Ranking minibinder mutants against a DUF3037 protein

The target is a DUF3037 domain-containing protein from Hyphomicrobiales, possibly just one domain of it: MKKHAVSYAIIRFQPHVETEEFANIGIVLVAPRISYLDFRLETRRLGRLTSFFDSVEATTIRSVLKSYNLELKRIRDLAGHNGSGQSRFEFELSDNAEHLFHALTKDREGVIRFSEIRFAMTDSPKAKLDELFDYYVRQNFAGSVYREGLLEKHVRGILKLRDIGRNLKPMEFTDGLYSAKFPFVEIVQDKPRKVLKPIYLGQDEPSRILEHGNKWLFTINRLKEKMPPDVVVAVEGPKDSAKRRQAFHEAVEQFRVNNIKVVDGRNENELIGAMER

The starting minibinder has 92 residues: GELFLVGEPLNMDDISEEEFVDMIKQLLEDKIDEKLLKKALDFAEKIYKELKSGKNLEREVTAEYKGKKVTIKAKLEVENGKKLVVQEIKIK

Backbone model:
């Protein structure tokens, strides 16, 4: 069976541009060789979204999603999503699916945004669409793995710019039964002296923020005998939702009462100050 | 205009050189001139071979024809098995 290349983008709800906080709400996908364009938008499980952005009126969220769903249906209909290429090449009035996909997914101003365009291989574009929706929208609603990666990249950039990172290497610590890798370990005379771990604590539920914080607290405490005593966590918390912010502050306090230094991972001065001591 | 694409990690055990080159072809064939496409596909083949050999962990190439350019940037990730990641396909 022939594999298809597909391009796709994650549909994101980002009501506050300045915070950069967003939630994944859908997937749009095109398979250019067969002129397939389809989408899937979260229209039923809006409670997660309204809880995540509790500063935004629920009626506004529902109205925006309803209106956008109609627009996506219109675009799919224009693309002729059935994949019948013969009827389309005889009529110059409709855009091809690839052009519609790129026009739709260009950078825009507004609360509905798109990820960068990504691509994959699949035997079935429809099955791939459902797989991507389940993974990004159902399982990774706030993109926690992505956001933690961005935080790590940001920290790395700051350390490189200030020429602090020349003695920092990734390093794994283990007690024989449990292992964890830390991206920033200061090595002096072949000995680890300081560990810096970026941790994203802006998950979509307060319980998931606490769980992620507790996972790293457990990890650091369990490996304490194998690690240097100077451990710093560089955190990023939620920008919205009072309950998520409360969970974040609790997680930070748990690090502090366990003698783990905490800095704001987006605050250059705090980060530099912690690493130069 | 300018087109920018980012690839999902591809398990190198699951994708052959021919499948990788055909994926790039499927993504680009309706967007660029045939001669530029041919050059880009030759580079995609070279990228696959070089990353699979392990000599380099990252590779960036640019194909050009009559003022139009296609850049392909890719890397080999090895932490969880060998994965080919196309970090960027850009059309200028």
């Amino acid at each position: 069976m022939k594999k298809h290349a597909v391009s796709y983008a994650i549909i994101r709800f980002q009501p506050h541009v300045e915070t950069e906080e967003f939630a994944n709400i859908g997937i749009v996908l095109v398979a250019p060789r067969i002129s397939y364009l389809d989408f899937r938008l979260e229209t039923r499980r809006l409670g997660r979204l309204t809880s995540f952005f509790d500063s935004v009126e629920a009626t506004t969220i529902r109205s925006v999603l309803k209106s956008y769903n109609l627009e996506l249906k219109r675009i799919r209909d224009l693309a002729g999503h059935n994949g019948s290429g013969q009827s389309r090449f005889e009529f110059e009035l409709s855009d091809n699916a690839e052009h519609l996909f790129h026009a739709l997914t260009k950078d825009r101003e507004g609360v509905i945004r798109f990820s960068e365009i990504r691509f994959a291989m699949t035997d079935s574009p429809k099955a791939k669409l459902d797989e991507l929706f389940d993974y990004y929208v159902r399982q990774n609603f706030a993109g926690s793995v992505y956001r933690e990666g961005l935080l790590e990249k940001h920290v790395r950039g700051i350390l490189k710019l200030r020429d602090i990172g020349r003695n920092l290497k990734p390093m794994e610590f283990t007690d024989g039964l449990y292992s964890a890798k830390f991206p920033f370990v200061e090595i002096v005379q072949d000995k680890p002296r300081k560990v810096l771990k970026p941790i994203y604590l802006g998950q979509d539920e307060p319980s998931r923020i606490l769980e992620h914080g507790n996972k790293w607290l457990f990890t650091i405490n369990r490996l304490k005998e194998k690690m240097p005593p100077d451990v710093v966590v560089a955190v990023e918390g939620p920008k919205d939702s009072a309950k998520r912010r409360q969970a974040f502050h609790e997680a930070v306090e748990q690090f502090r009462v366990n003698n783990i230094k905490v800095v704001d991972g987006r605050n250059e001065n705090e980060l530099i100050g912690a690493m130069e001591r | 205009g300018e087109l920018f694409l980012v690839g999902e990690p591809l398990n190198m055990d699951d994708i052959s050189e021919e499948e990788f080159v055909d994926m790039i072809k499927q993504l680009l064939e309706d967007k660029i001139d045939e001669k530029l496409l041919k050059k880009a596909l030759d580079f995609a083949e070279k990228i696959y071979k070089e990353l699979k050999s392990g000599k380099n962990l990252e590779r960036e190439v640019t194909a050009e024809y009559k003022g139009k350019k296609v850049t392909i940037k890719a890397k080999l990730e090895v932490e969880n098995g060998k994965k080919l990641v196309v970090q960027e396909i850009k059309i200028k």

The site is a patch of target strands, including Ala5, Ile117, Phe119 and Met121, bordered by Arg33 in a loop and Glu98 in a helix. All structures and binding effects here are computed, not measured. Each mutant carries two swaps in the binder and is compared with the incumbent, the best design so far.

Is binding lower or higher after L5F and Q26M? Prediction: lower. In the incumbent, Leu5 in the first strand rests on target Ile117 and Phe119, while Gln26 in the first helix hydrogen-bonds to the backbone of target Lys3 and Ala5. The mutant cannot be placed reliably, so any reason is an inference: methionine cannot replace those bonds, and phenylalanine may be too bulky.

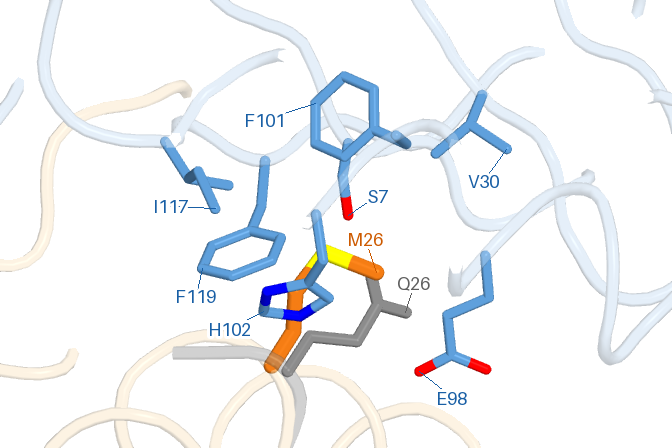
Q26M with target Glu98, Ile117 and Phe119, the old binder overlaid on the new pose (old side chain gray, new orange, target blue). Here and below, any dashes link polar atoms that lie close in one sampled model; the text follows the consensus of the predictions, so the two can differ.

Do Q26I and V86I make a stronger binder, a weaker binder, or no change? Prediction: a weaker binder. Binder Val86, in the fourth strand, touches target Phe119. Isoleucine may crowd that spot, and at position 26 it has no amide to offer the target backbone. An uncertain pose leaves both explanations open.

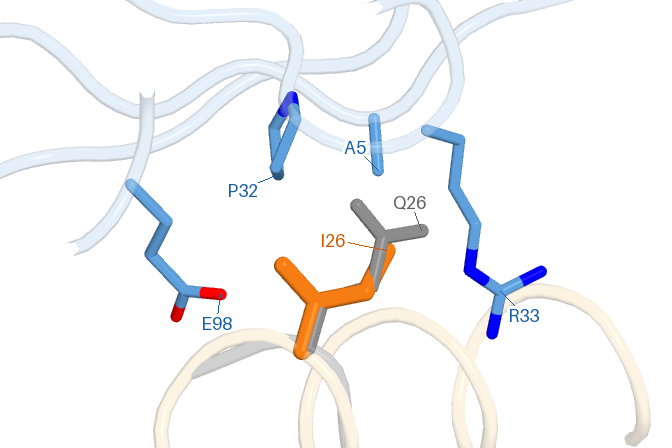
Q26I in overlay, with target Ala5, Pro32 and Arg33.

What is the expected outcome of I15S and E29W? Prediction: probably much diminished binding. Binder Ile15, in a loop, only grazes target Met121, whereas Glu29 in the binder helix forms a salt bridge with target Arg33. No dependable pose emerges, but trading that charge for a large neutral ring plausibly contributes.

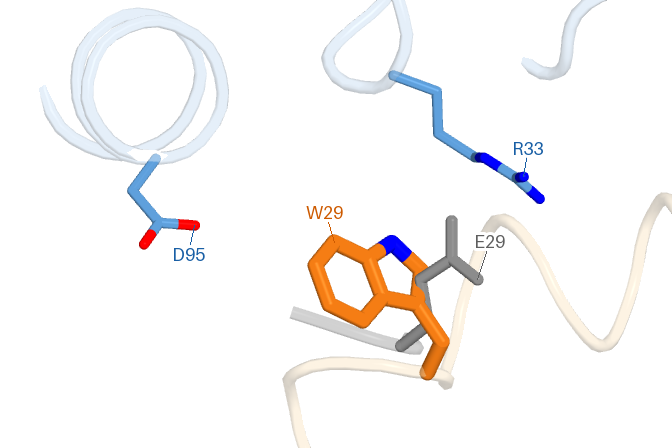
E29W with target Arg33 and Asp95.

Do D22W and Q26W reduce binding? Prediction: yes, they reduce it. Binder Asp22 pairs with the positive charges of target Lys2 and Arg33, one helical turn from binder Gln26. Tryptophans would remove the charge and the amide while adding bulk, though where they settle is unclear.

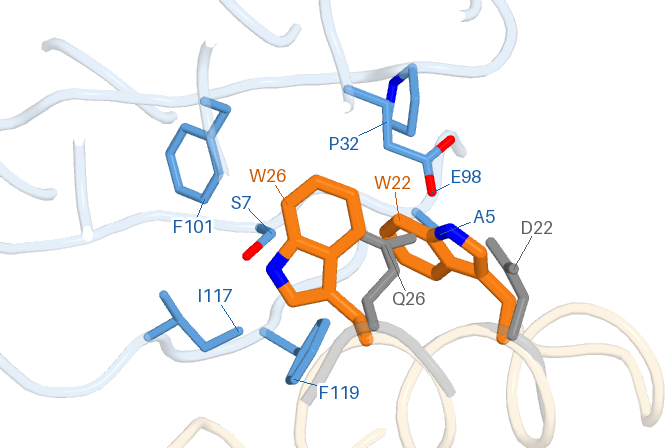
D22W and Q26W in overlay, with target Ala5, Pro32 and Phe119.

Is binding lower or higher after D14N and L27I? Prediction: lower. The binder's loop residue Asp14 hardly reaches target Lys3, but its helical Leu27 nestles against target Ala5 and Phe119. Isoleucine branches nearer the backbone and may suit both helix and patch less well, although the model is too uncertain to show this.

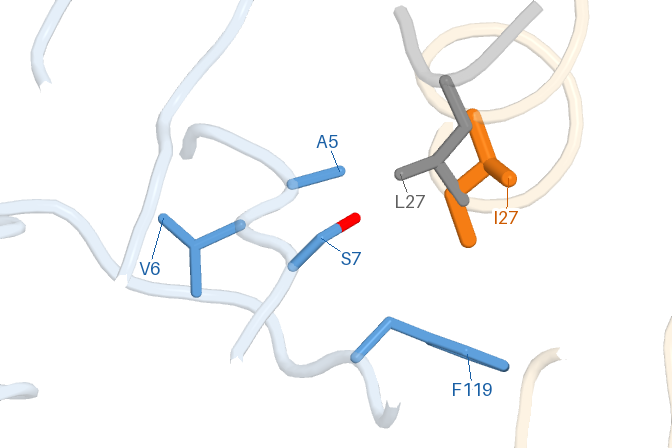
L27I with target Ala5, Ser7 and Phe119.

Where do D22F and I89F belong: stronger binder, weaker binder, or no change? Prediction: a far weaker binder. Binder Ile89, in the fourth strand, is another neighbor of target Phe119. A ring may overfill that cluster, while phenylalanine at 22 cannot form salt bridges. The new contacts are unresolved.

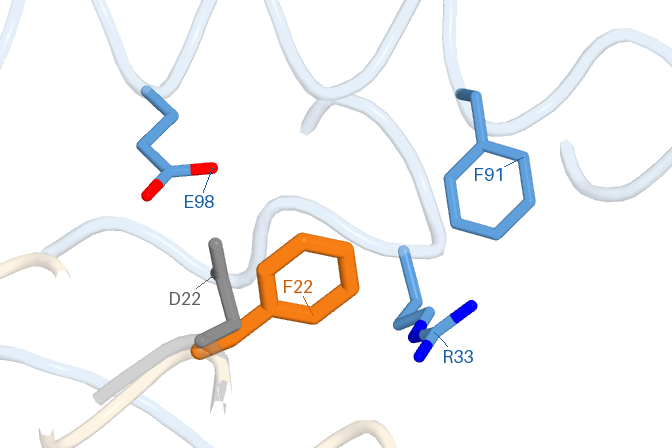
D22F in overlay, with target Arg33, Phe91 and Glu98.

What should be expected of L3Y and Q26E? Prediction: probably a large loss of binding. Binder Leu3, in the first strand, just brushes target His102. Glutamate at 26 keeps glutamine's shape but loses its hydrogen-bond donor, a possible cause that cannot be checked without a trustworthy pose.

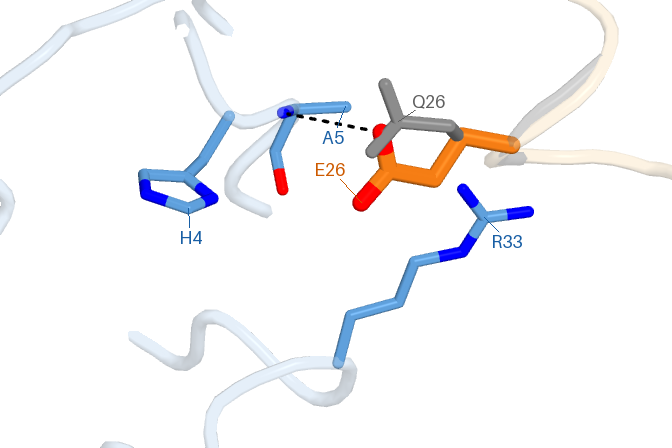
Q26E in overlay, with target His4, Ala5 and Arg33.

Do E8Q and D14I reduce binding? Prediction: yes. The binder's loop residue Glu8 bonds to target Phe119 backbone to backbone, as glutamine also could, and binder Asp14 is peripheral. These contacts do not explain the loss, and the mutant's placement is doubtful.

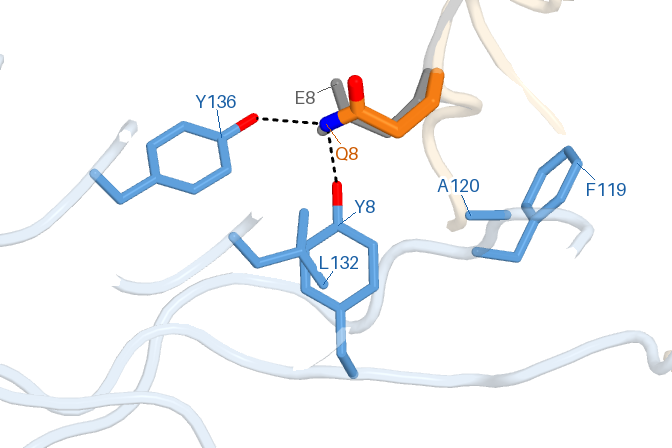
E8Q in overlay, with target Tyr8, Phe119 and Ala120.

Is binding lower or higher after D22E and K31G? Prediction: lower, so the starting design remains the incumbent. Its Lys31 forms a salt bridge with target Glu98. Glycine forfeits that and may loosen the helix, while a longer acid at 22 may fit less well. No reliable pose distinguishes these possibilities.

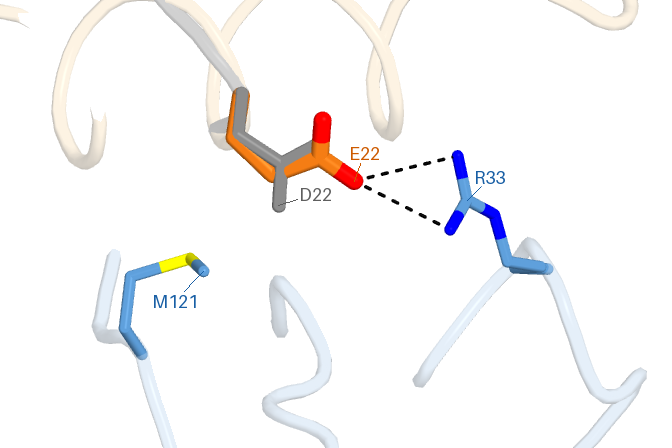
D22E in overlay, with target Arg33 and Met121.

Do F4K and D30S give a stronger binder, a weaker binder, or no change? Prediction: a stronger binder, which becomes the incumbent. Binder position 4, in the first strand, skims target Ile117 before and after. In the binder helix, Asp30 has no steady partner, but Ser30 hydrogen-bonds to target Glu98. Replacing an acid with a small donor beside another acid plausibly helps, though neither swap is tested alone.

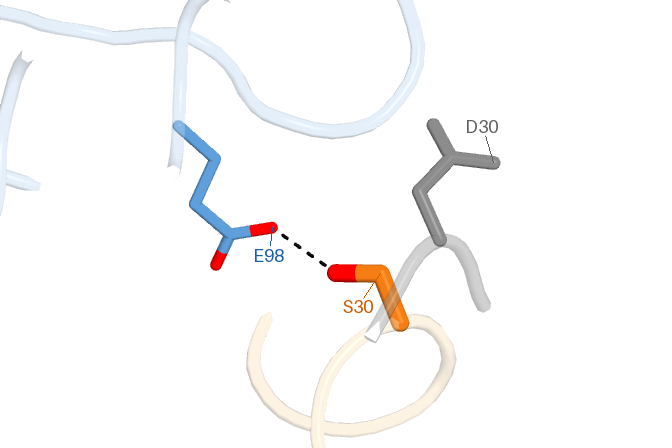
D30S with target Glu98.

What is the expected outcome of E8L and Q26N? Prediction: probably greatly diminished binding. In this incumbent, Glu8 also lies against target Tyr8 and Ala120, hydrogen-bonds to that tyrosine and forms a salt bridge with target Lys128. Leucine can make neither polar link, and asparagine at 26 may fall short of the target backbone. The mutant's own pose is uncertain.

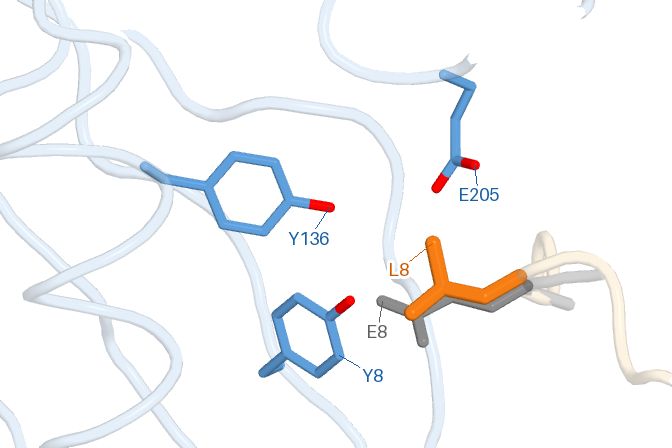
E8L in overlay, with target Tyr8, Tyr136 and Glu205.

Do L5M and E8M reduce binding? Prediction: no, they increase it, and both are carried forward. Binder Met5 covers target Ile117 and Phe119 just as leucine does. Binder Met8 keeps the packing and backbone bonding but gives up the polar links to target Tyr8 and Lys128. With no new partners, the gain is hard to explain; flexible methionine may simply fit position 5 better.

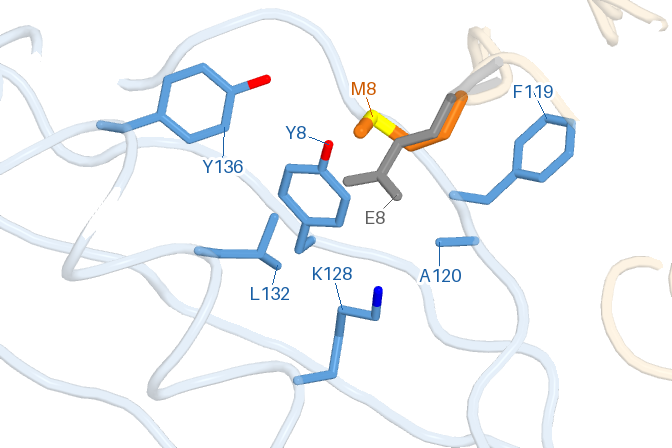
E8M with target Tyr8, Phe119, Ala120 and Lys128.

Is binding lower or higher after Q26E and S30Q? Prediction: much lower. Binder Glu26 gains a salt bridge with target Arg33 and still bonds to the target backbone at Ala5, but no longer at Lys3. Binder Gln30 touches target Glu98 without serine's hydrogen bond, and binder Lys31 stops packing there. The new charge pair apparently cannot repay these losses.

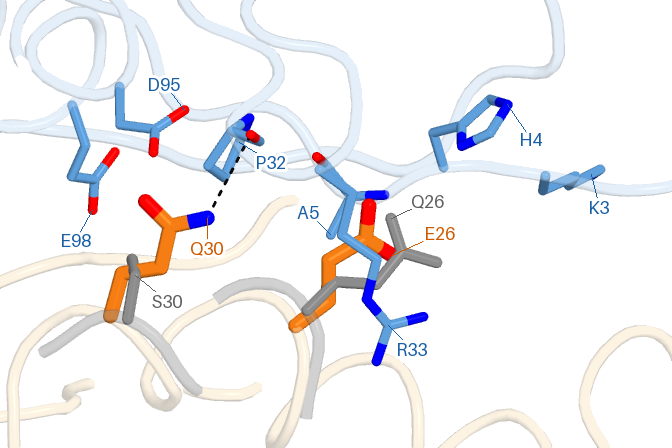
Q26E and S30Q with target Lys3, Ala5, Arg33 and Glu98.

Which bin suits M8E and Q87E: stronger binder, weaker binder, or no change? Prediction: stronger binder, and the new incumbent. Binder Glu8 regains its hydrogen bond to target Tyr8 and its salt bridge with target Lys128. Binder position 87, in the fourth strand, has no lasting contact either way. The restored links are the likelier cause, although the added charge at 87 could contribute.

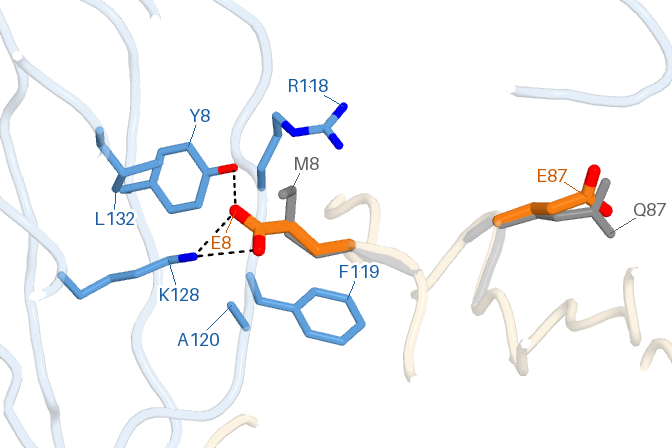
M8E and Q87E in overlay, with target Tyr8, Arg118 and Lys128.

What should be expected of M5L and S30N? Prediction: probably sharply diminished binding. Binder Leu5 keeps methionine's partners, target Ile117 and Phe119, while binder Asn30 loses the hydrogen bond to target Glu98 and scarcely meets it. That bond is the visible loss, but a poorer fit at 5 may add to it.

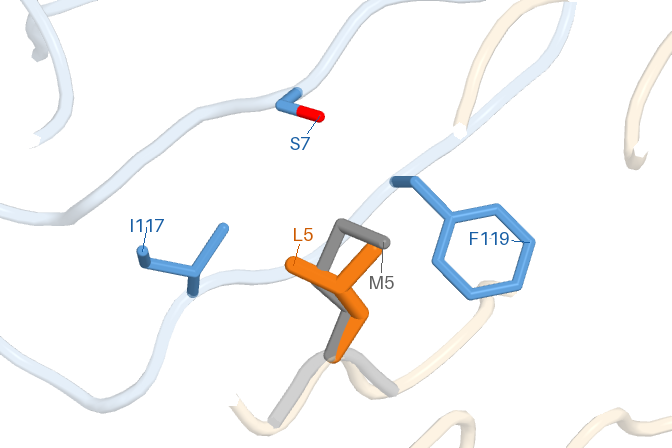
M5L with target Ser7, Ile117 and Phe119.

Do D22T and K31N reduce binding? Prediction: yes, they reduce it. Binder Thr22 loses the salt bridge to target Arg33. Binder Asn31 offers target Glu98 a hydrogen bond, replacing lysine's salt bridge there and its packing against target Glu98 and His102. Binder Gln26 also lets go of target Lys3 and His4, suggesting that the flanking charges help seat the helix.

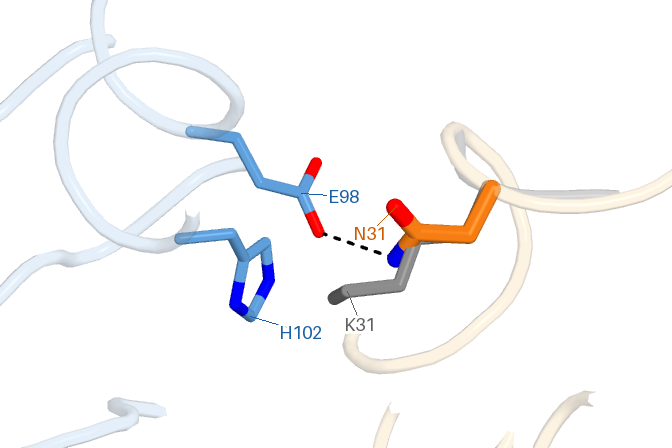
K31N in overlay, with target Glu98 and His102.

The best design overall, predicted to bind far better than the start, carries F4K, L5M, D30S and Q87E: GELKMVGEPLNMDDISEEEFVDMIKQLLESKIDEKLLKKALDFAEKIYKELKSGKNLEREVTAEYKGKKVTIKAKLEVENGKKLVVEEIKIK

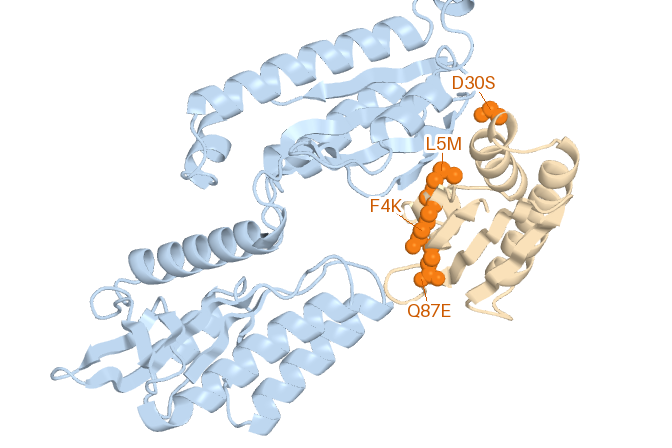
The final complex, with the target pale blue, the binder pale orange and side chains that differ from the start as orange spheres.

The predictions favor a binder that pairs its backbone with the target strand at Ile117 and Phe119, through binder positions 6 and 8, and surrounds target Phe119 with nonaromatic hydrophobic side chains: binder Met5, Met23, Leu27, Val86 and Ile89. Around that core they favor glutamine at 26 for the target backbone, glutamate at 8 for target Tyr8 and Lys128, aspartate at 22 and glutamate at 29 for target Arg33, and serine at 30 with lysine at 31 for target Glu98.

Because the swaps come in pairs, each single preference is an inference. The most consistent warning is against replacing binder Gln26, since every mutant that does so ranks lower. The predictions also discourage extra rings or branching beside target Phe119, longer amides at 30, and removing the helix charges at 22, 29 and 31.